# Swaps in an antibody Fv against an archaeal HEPN domain-containing protein

Target, the HEPN domain-containing protein: MNERIKRPDTKNALSIVNAAERELNYTLKLPVNEESAFNVIRNIYECFRMLGDARLVSKGINSQDHIEQIKELETIQVKTDRPIKLINALRRIRHNINYYGYIPSKAEAEDAISIAKACFSPILESIREEMK

Starting Fv, numbered sequentially along its heavy and light chains: VH: QVQLVESGGGVVQPGRSLRLSCAASGFTFSKDAMHWVRQAPGKGLEWVAVISRKGSKKYSVDSVKGRFTISRDNSKNTLFLQMNSLRAEDTAVYYCAKYARKGLQLEGMAVWGQGTTVTVSS VL: QSVLTQPPSVSAAPGQKVTISCSGSSSVIGDNFMSWYQQLPGTAPKLLIYDDDNRLSGIPDRFSGSKSGTSTTLGITGLQTGDEADYYCGTMDFSKPGDVFGGGTKLTVL

Co-folded model of the target and the binder:
Amino acid sequence: MNERIKRPDTKNALSIVNAAERELNYTLKLPVNEESAFNVIRNIYECFRMLGDARLVSKGINSQDHIEQIKELETIQVKTDRPIKLINALRRIRHNINYYGYIPSKAEAEDAISIAKACFSPILESIREEMK
Amino acid sequence: QVQLVESGGGVVQPGRSLRLSCAASGFTFSKDAMHWVRQAPGKGLEWVAVISRKGSKKYSVDSVKGRFTISRDNSKNTLFLQMNSLRAEDTAVYYCAKYARKGLQLEGMAVWGQGTTVTVSS
Amino acid sequence: QSVLTQPPSVSAAPGQKVTISCSGSSSVIGDNFMSWYQQLPGTAPKLLIYDDDNRLSGIPDRFSGSKSGTSTTLGITGLQTGDEADYYCGTMDFSKPGDVFGGGTKLTVL
Repeated sequence: MNERIKRPDTKNALSIVNAAERELNYTLKLPVNEESAFNVIRNIYECFRMLGDARLVSKGINSQDHIEQIKELETIQVKTDRPIKLINALRRIRHNINYYGYIPSKAEAEDAISIAKACFSPILESIREEMK
Repeated sequence: QVQLVESGGGVVQPGRSLRLSCAASGFTFSKDAMHWVRQAPGKGLEWVAVISRKGSKKYSVDSVKGRFTISRDNSKNTLFLQMNSLRAEDTAVYYCAKYARKGLQLEGMAVWGQGTTVTVSS
Repeated sequence: QSVLTQPPSVSAAPGQKVTISCSGSSSVIGDNFMSWYQQLPGTAPKLLIYDDDNRLSGIPDRFSGSKSGTSTTLGITGLQTGDEADYYCGTMDFSKPGDVFGGGTKLTVL
């Protein structure tokens, strides 16, 4: 009796994908400094999580589990300039903030931006192609 | 160059207290969470406690909760473990340790002290 | 009971290859980044491998790490008598504070 198994919902999945793309484009225009670093990283993580969510929704799966949503992206067979597994490292930063009081640096935000630039568009286009 | 040095170990009777210290050098101490890890004689590694960069968040393994308190003084680059109500099973070498950082990638516990020995014996 | 299970011991001759396994649940191993530590007799642990398969700077390339499903493995080629030590897998479990270590494996070089 898992409500996570539903009919595929391509219209909703596409809406999520488009929202993720808009949010990333906005995020990449933000100034990157010590004060903005956390928000930049958080926004990038959320954009990737939304792509994973959209892919699950397109398969009729309604997941509330961030791990499941992020791991969904790791199953995509597409060439990227940096390894897709690095997206999971963004989840590690949230853990460190929550438990250790970690404050991300400008350099870490720049690395998150590099991961986004390397991985987001190939993953996005693969998901869009699947929904045709 | 990066160095952690523990001190304060010794032989004590059950029910007594000890305070361990870990002196840090060669890095910006206040930027890192700090850990205590122990190893009973002939046994494996056991994580004991962690403290956040500024000391506001503290966590410990269930077996020491209420008895052990982790703390830090960032002005003196020093980590502490206050151990109260000591038991025979607390007998171990106590290490302080920390993660190294490389961008978003966190190397495991890359920096360890040499350890200080605590023996709880009648 | 450790949430990360290692064999208590392994042995091999100098020059041989050995692997040391570390098993656990998918939520501990599959969802997290795994590390490997060496502890020579009478010394503190030393990090060898982090993030599943990355060698720490200065670690010889005859040490390697891998991860598959619910298992992670340390590989050592060209065994030397100086490799005789205890080996631990470990991880920062992203679901809670703190770290988890395996029970350890004693490597004997015959």

All structures and binding effects here are computed, not measured.

## Round 1: light P97→I

Light P97, in CDR-L3, rests against target Y99. How does isoleucine here look for binding?

Poor; predicted binding deteriorates, and the start remains the running best. No reliable pose emerges, but the branched side chain may be too bulky beside target Y99.

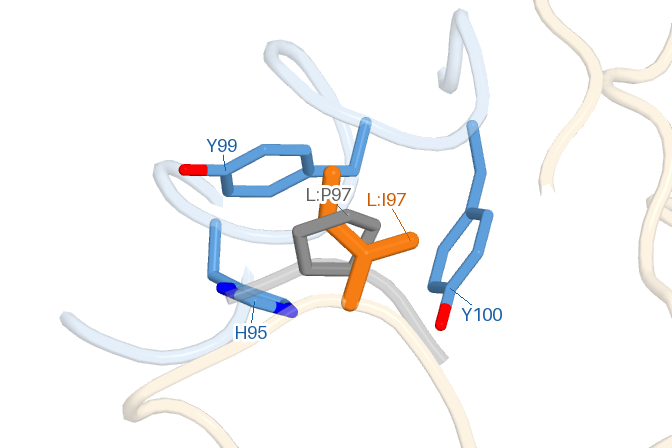
Light P97→I near target H95, Y99 and Y100, with the old side chain gray, the new one orange and target residues blue. Throughout, dashed lines are the polar contacts of just the one model drawn; the text counts only contacts that most of the models share.

## Round 2: light F94→N and K96→M

In CDR-L3, light F94 lies against target R91, R92 and H95, and its backbone hydrogen-bonds to H95. Light K96 only grazes target H95 and Y99. True or false: asparagine at 94 with methionine at 96 would favor binding.

False; the pair is predicted to disfavor it strongly and is dropped. With two swaps and an uncertain structure, neither can be singled out.

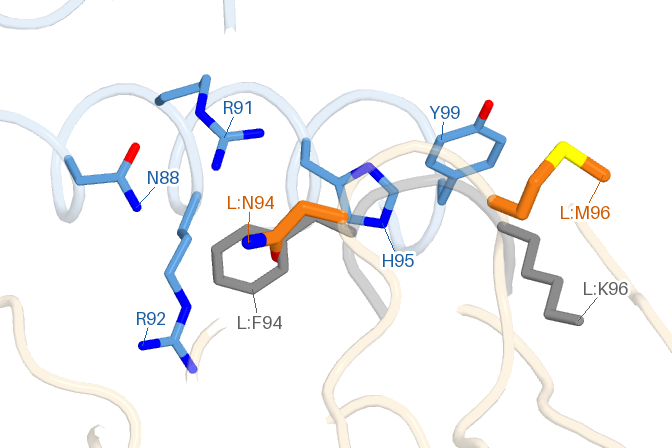
Light F94→N and K96→M near target R91, R92, H95 and Y99.

## Round 3: light G98→V

The backbone of light G98, in CDR-L3, hydrogen-bonds to target Y100. Is valine likely to reinforce the interaction?

No, likely undermine it, so glycine stays. The new contacts are unresolved, but valine allows fewer backbone shapes and may distort the loop.

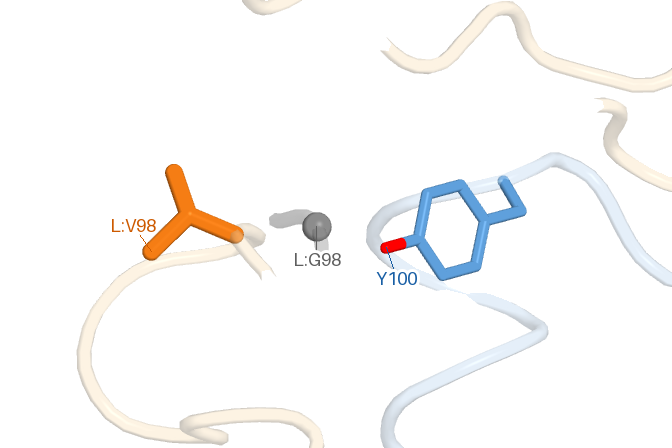
Light G98→V beside target Y100.

## Round 4: light M92→L

Light M92, also in CDR-L3, nestles against target H95 and Y100. Would you keep the leucine variant or drop it?

Drop it; predicted binding suffers badly, with no dependable pose. Both residues are hydrophobic, so shape probably matters: slender methionine may fit where forked leucine cannot.

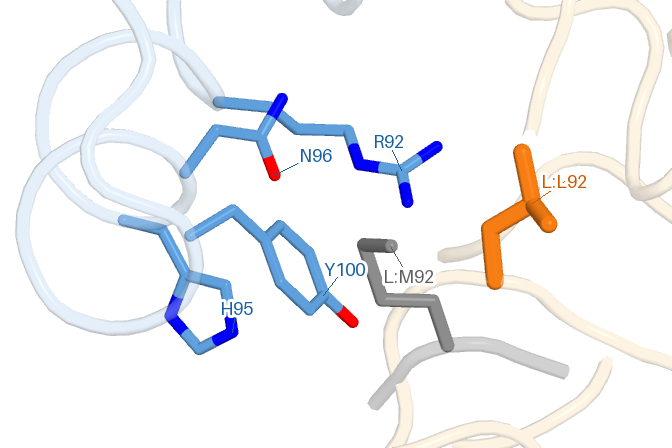
Light M92→L near target R92, H95, N96 and Y100.

## Round 5: heavy R101→V

Heavy R101, in CDR-H3, leans on and hydrogen-bonds to target Y102, and forms a salt bridge with target E108. Does valine give better affinity than the running best has?

No, poorer predicted affinity, so arginine stays. The pose is uncertain, but valine can supply neither polar interaction, which plausibly explains the loss.

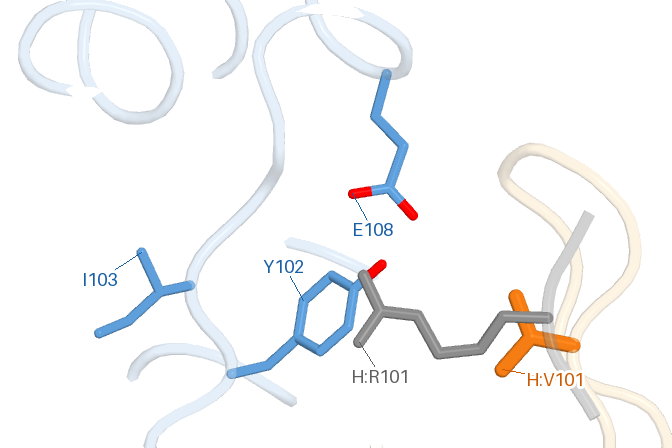
Heavy R101→V near target Y102, I103 and E108.

## Round 6: light F94→D

The ring of light F94 covers target R91, R92 and H95. How does aspartate look for binding?

Unremarkable, with predicted binding about unchanged, so the running best stands. Aspartate keeps the backbone hydrogen bond to target H95 and adds a salt bridge to R91. That gain may offset losing the ring's packing and the backbone hydrogen bond from heavy L104 to target R92.

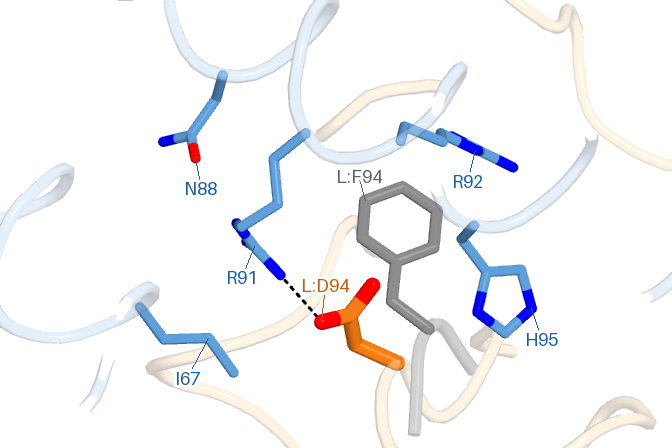
Light F94→D near target R91, R92 and H95.

## Round 7: light F33→S

Light F33, in CDR-L1, presses on target N88, A89 and R92. True or false: relative to the running best, serine would favor binding.

False; it is expected to disfavor binding and is set aside. The complex cannot be placed reliably, but serine is probably too small and polar to cover this stretch of helix.

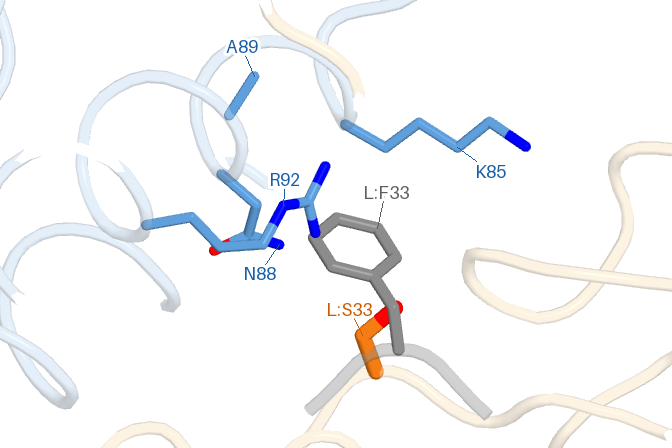
Light F33→S near target K85, N88, A89 and R92.

## Round 8: heavy S52→K

Heavy S52, in CDR-H2, sits against target Y100. Is the interaction likely to be reinforced by lysine?

No, it is predicted to be severely undermined, and serine stays. There is no trustworthy pose, but heavy A33 and V50 also adjoin target Y100, perhaps leaving no room for a long, charged side chain.

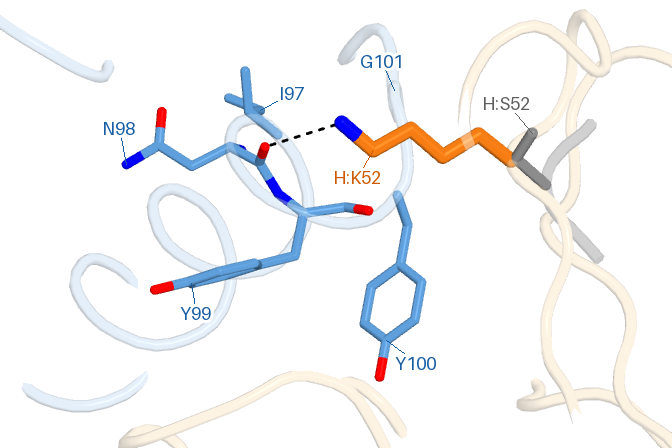
Heavy S52→K near target N98, Y99, Y100 and G101.

## Round 9: light K96→G

Light K96 makes only glancing contact with target H95 and Y99. Would you keep the glycine variant or drop it?

Keep it; predicted binding improves, making this the running best. The backbone hydrogen bond to target H95 passes from light F94 to G96, and the one to target Y100 from light G98 to P97. Heavy H35 now also meets target Y100. Glycine's flexibility may let CDR-L3 settle more comfortably.

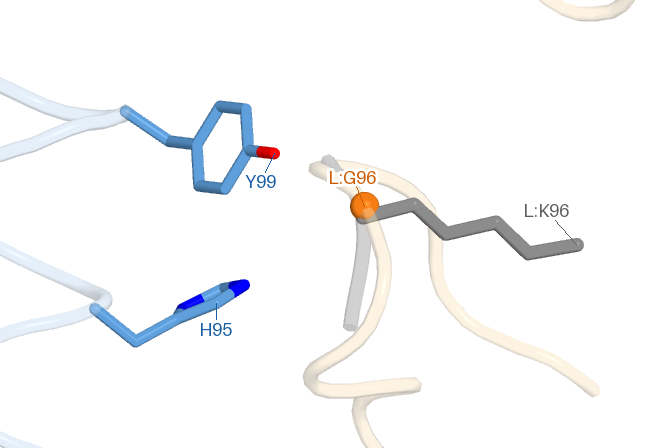
Light K96→G near target H95 and Y99.

## Round 10: heavy L104→I and light G96→S

Heavy L104, in CDR-H3, touches target I93, E108, D111 and A112, and its backbone hydrogen-bonds to target R92. Light G96 has its backbone bond to target H95. Do isoleucine and serine, respectively, give better affinity?

No, poorer computed affinity, and neither carries forward. Isoleucine shifts onto target A89, L90 and I115, still touches E108 and D111, and moves its backbone bond to D111. Serine merely brushes target H95 and Y99, without the hydrogen bond. Either change could be responsible.

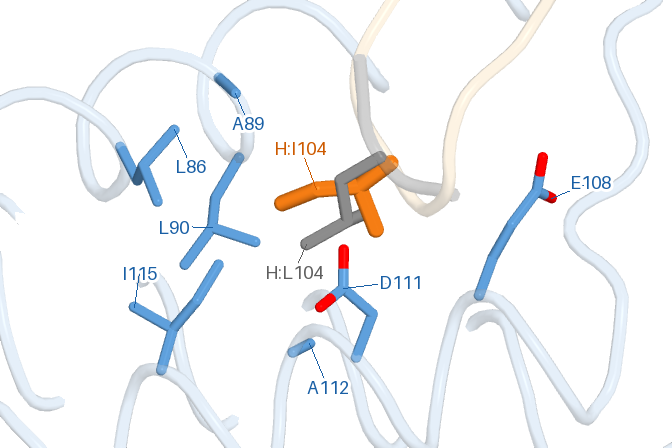
Heavy L104→I near target A89, L90, E108, D111 and I115.

## Round 11: heavy A100→S and light F94→L

Heavy A100, in CDR-H3, has no lasting contact with the target, while light F94 still covers target R91, R92 and H95. How do serine and leucine, respectively, look for binding?

Promising: modelled binding improves, and both swaps join the running best. Serine makes no regular contact either, and leucine meets the same residues as the ring did. The contacts explain neither the gain nor which swap brings it.

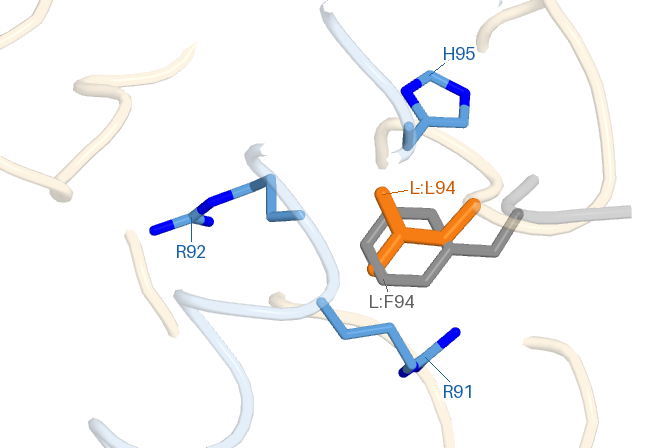
Light F94→L near target R91, R92 and H95.

## Round 12: light F33→H

Light F33 lies across target N88, A89 and R92. True or false: histidine would favor binding.

False; predicted binding falls sharply, so phenylalanine stays. Histidine touches and hydrogen-bonds to target R92 but leaves N88 and A89. Heavy L104 loses its hold on target L90 and its backbone bond to R92, and heavy L106 parts from R92. The smaller, polar ring seems to unsettle CDR-H3 too.

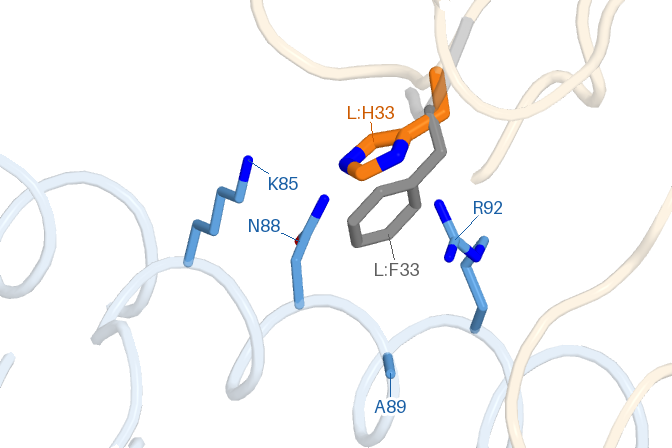
Light F33→H near target K85, N88, A89 and R92.

## Round 13: light N32→D

Light N32, in CDR-L1, scarcely reaches target R91. Is aspartate likely to reinforce the interaction?

No, it is predicted to undermine it greatly and is dropped. Aspartate forms a salt bridge with target K71 but sits near negatively charged E74. Hydrogen bonds from heavy R53 to target G101 and light D31 to target R91 vanish, as does heavy L104's contact with target L90. Repulsion and a shifted fit probably outweigh the bridge.

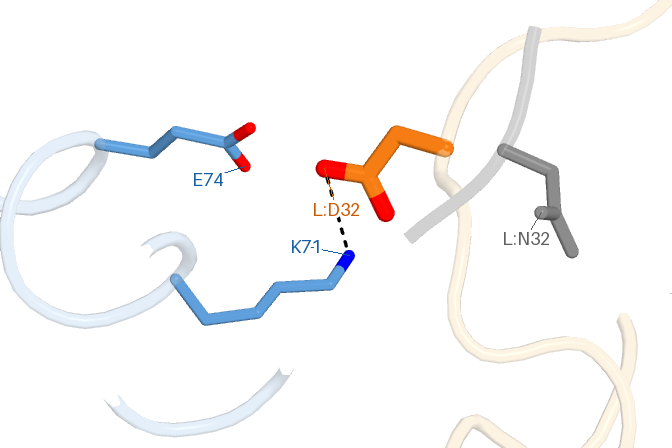
Light N32→D near target K71 and E74, with the old binder laid onto the new pose.

## Round 14: light P97→A

Light P97 rests on target Y99, and its backbone hydrogen-bonds to target Y100. Would you keep the alanine variant or drop it?

Keep it; computed binding improves, giving a new running best. Alanine retains target Y99, although that hydrogen bond goes and heavy L104 leaves target L90. These contacts do not explain the gain. Since isoleucine fares worse in the starting loop, a small side chain may suit this position.

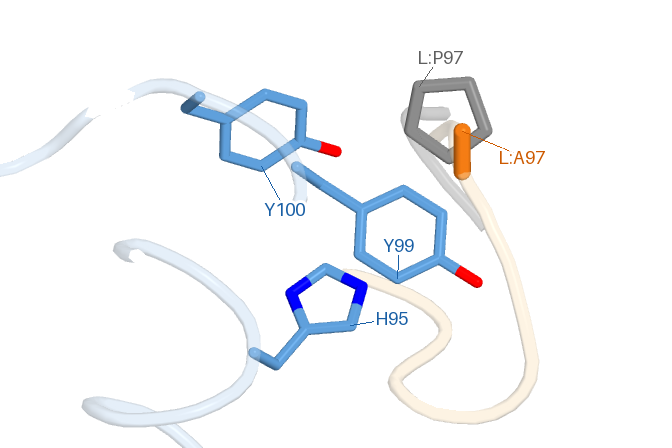
Light P97→A near target H95, Y99 and Y100.

## Round 15: light F33→Y

Light F33 contacts target N88, A89 and R92. Does tyrosine, which adds a hydroxyl to the ring, give better affinity than the running best has?

No, far poorer predicted affinity, so it is dropped. No clear pose results, but together with serine and histidine, this suggests a snug site that prefers a nonpolar ring.

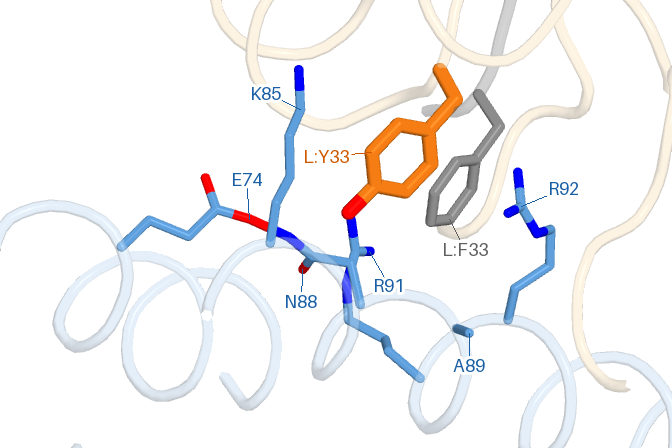
Light F33→Y near target K85, N88, A89, R91 and R92.

## Round 16: light D93→S

Light D93, in CDR-L3, only skims target H95. How does serine look for binding?

Very poor; predicted binding deteriorates steeply, and aspartate stays. The new pose is unresolved, and the old contact is too slight to explain the loss. Aspartate may support the loop's own shape.

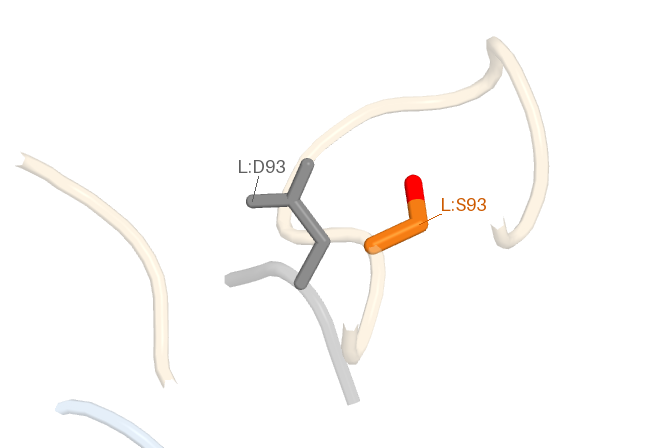
Light D93→S, with no target residue close enough to be drawn.

## The overall best

The top variant carries heavy A100→S with light F94→L, K96→G and P97→A. Its predicted binding ranks far above the start's, and its interface is modelled with moderate confidence.

Its sequence: VH: QVQLVESGGGVVQPGRSLRLSCAASGFTFSKDAMHWVRQAPGKGLEWVAVISRKGSKKYSVDSVKGRFTISRDNSKNTLFLQMNSLRAEDTAVYYCAKYSRKGLQLEGMAVWGQGTTVTVSS VL: QSVLTQPPSVSAAPGQKVTISCSGSSSVIGDNFMSWYQQLPGTAPKLLIYDDDNRLSGIPDRFSGSKSGTSTTLGITGLQTGDEADYYCGTMDLSGAGDVFGGGTKLTVL

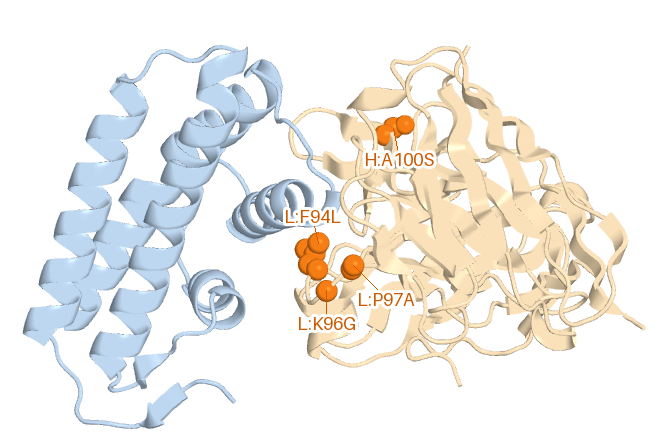
The whole complex, with the target pale blue, the binder pale orange and side chains that differ from the start as orange spheres.

## What this target wants

Along target N88 to H95, the predictions favor closely fitting nonpolar side chains: phenylalanine at light 33 and methionine at light 92. Light 94 is more tolerant, holding leucine in the top variant. Heavy L104 and L106 meet the target around R92.

Around target Y99 and Y100, they favor small residues: serine at heavy 52 and glycine, alanine and glycine at light 96 to 98, where the glycine backbones hydrogen-bond to target H95 and Y100. Heavy A33, V50, R53, K57 and Y59 complete this patch but are untested.

Charges pair heavy R101 with target E108, and the untested light D51 and D53 with target R92 and K85, respectively.

The predictions argue against bulk at the small positions, polar groups at light 33, a negative charge at light 32 near target E74, and giving up heavy R101 or light D93, even though the latter hardly meets the target.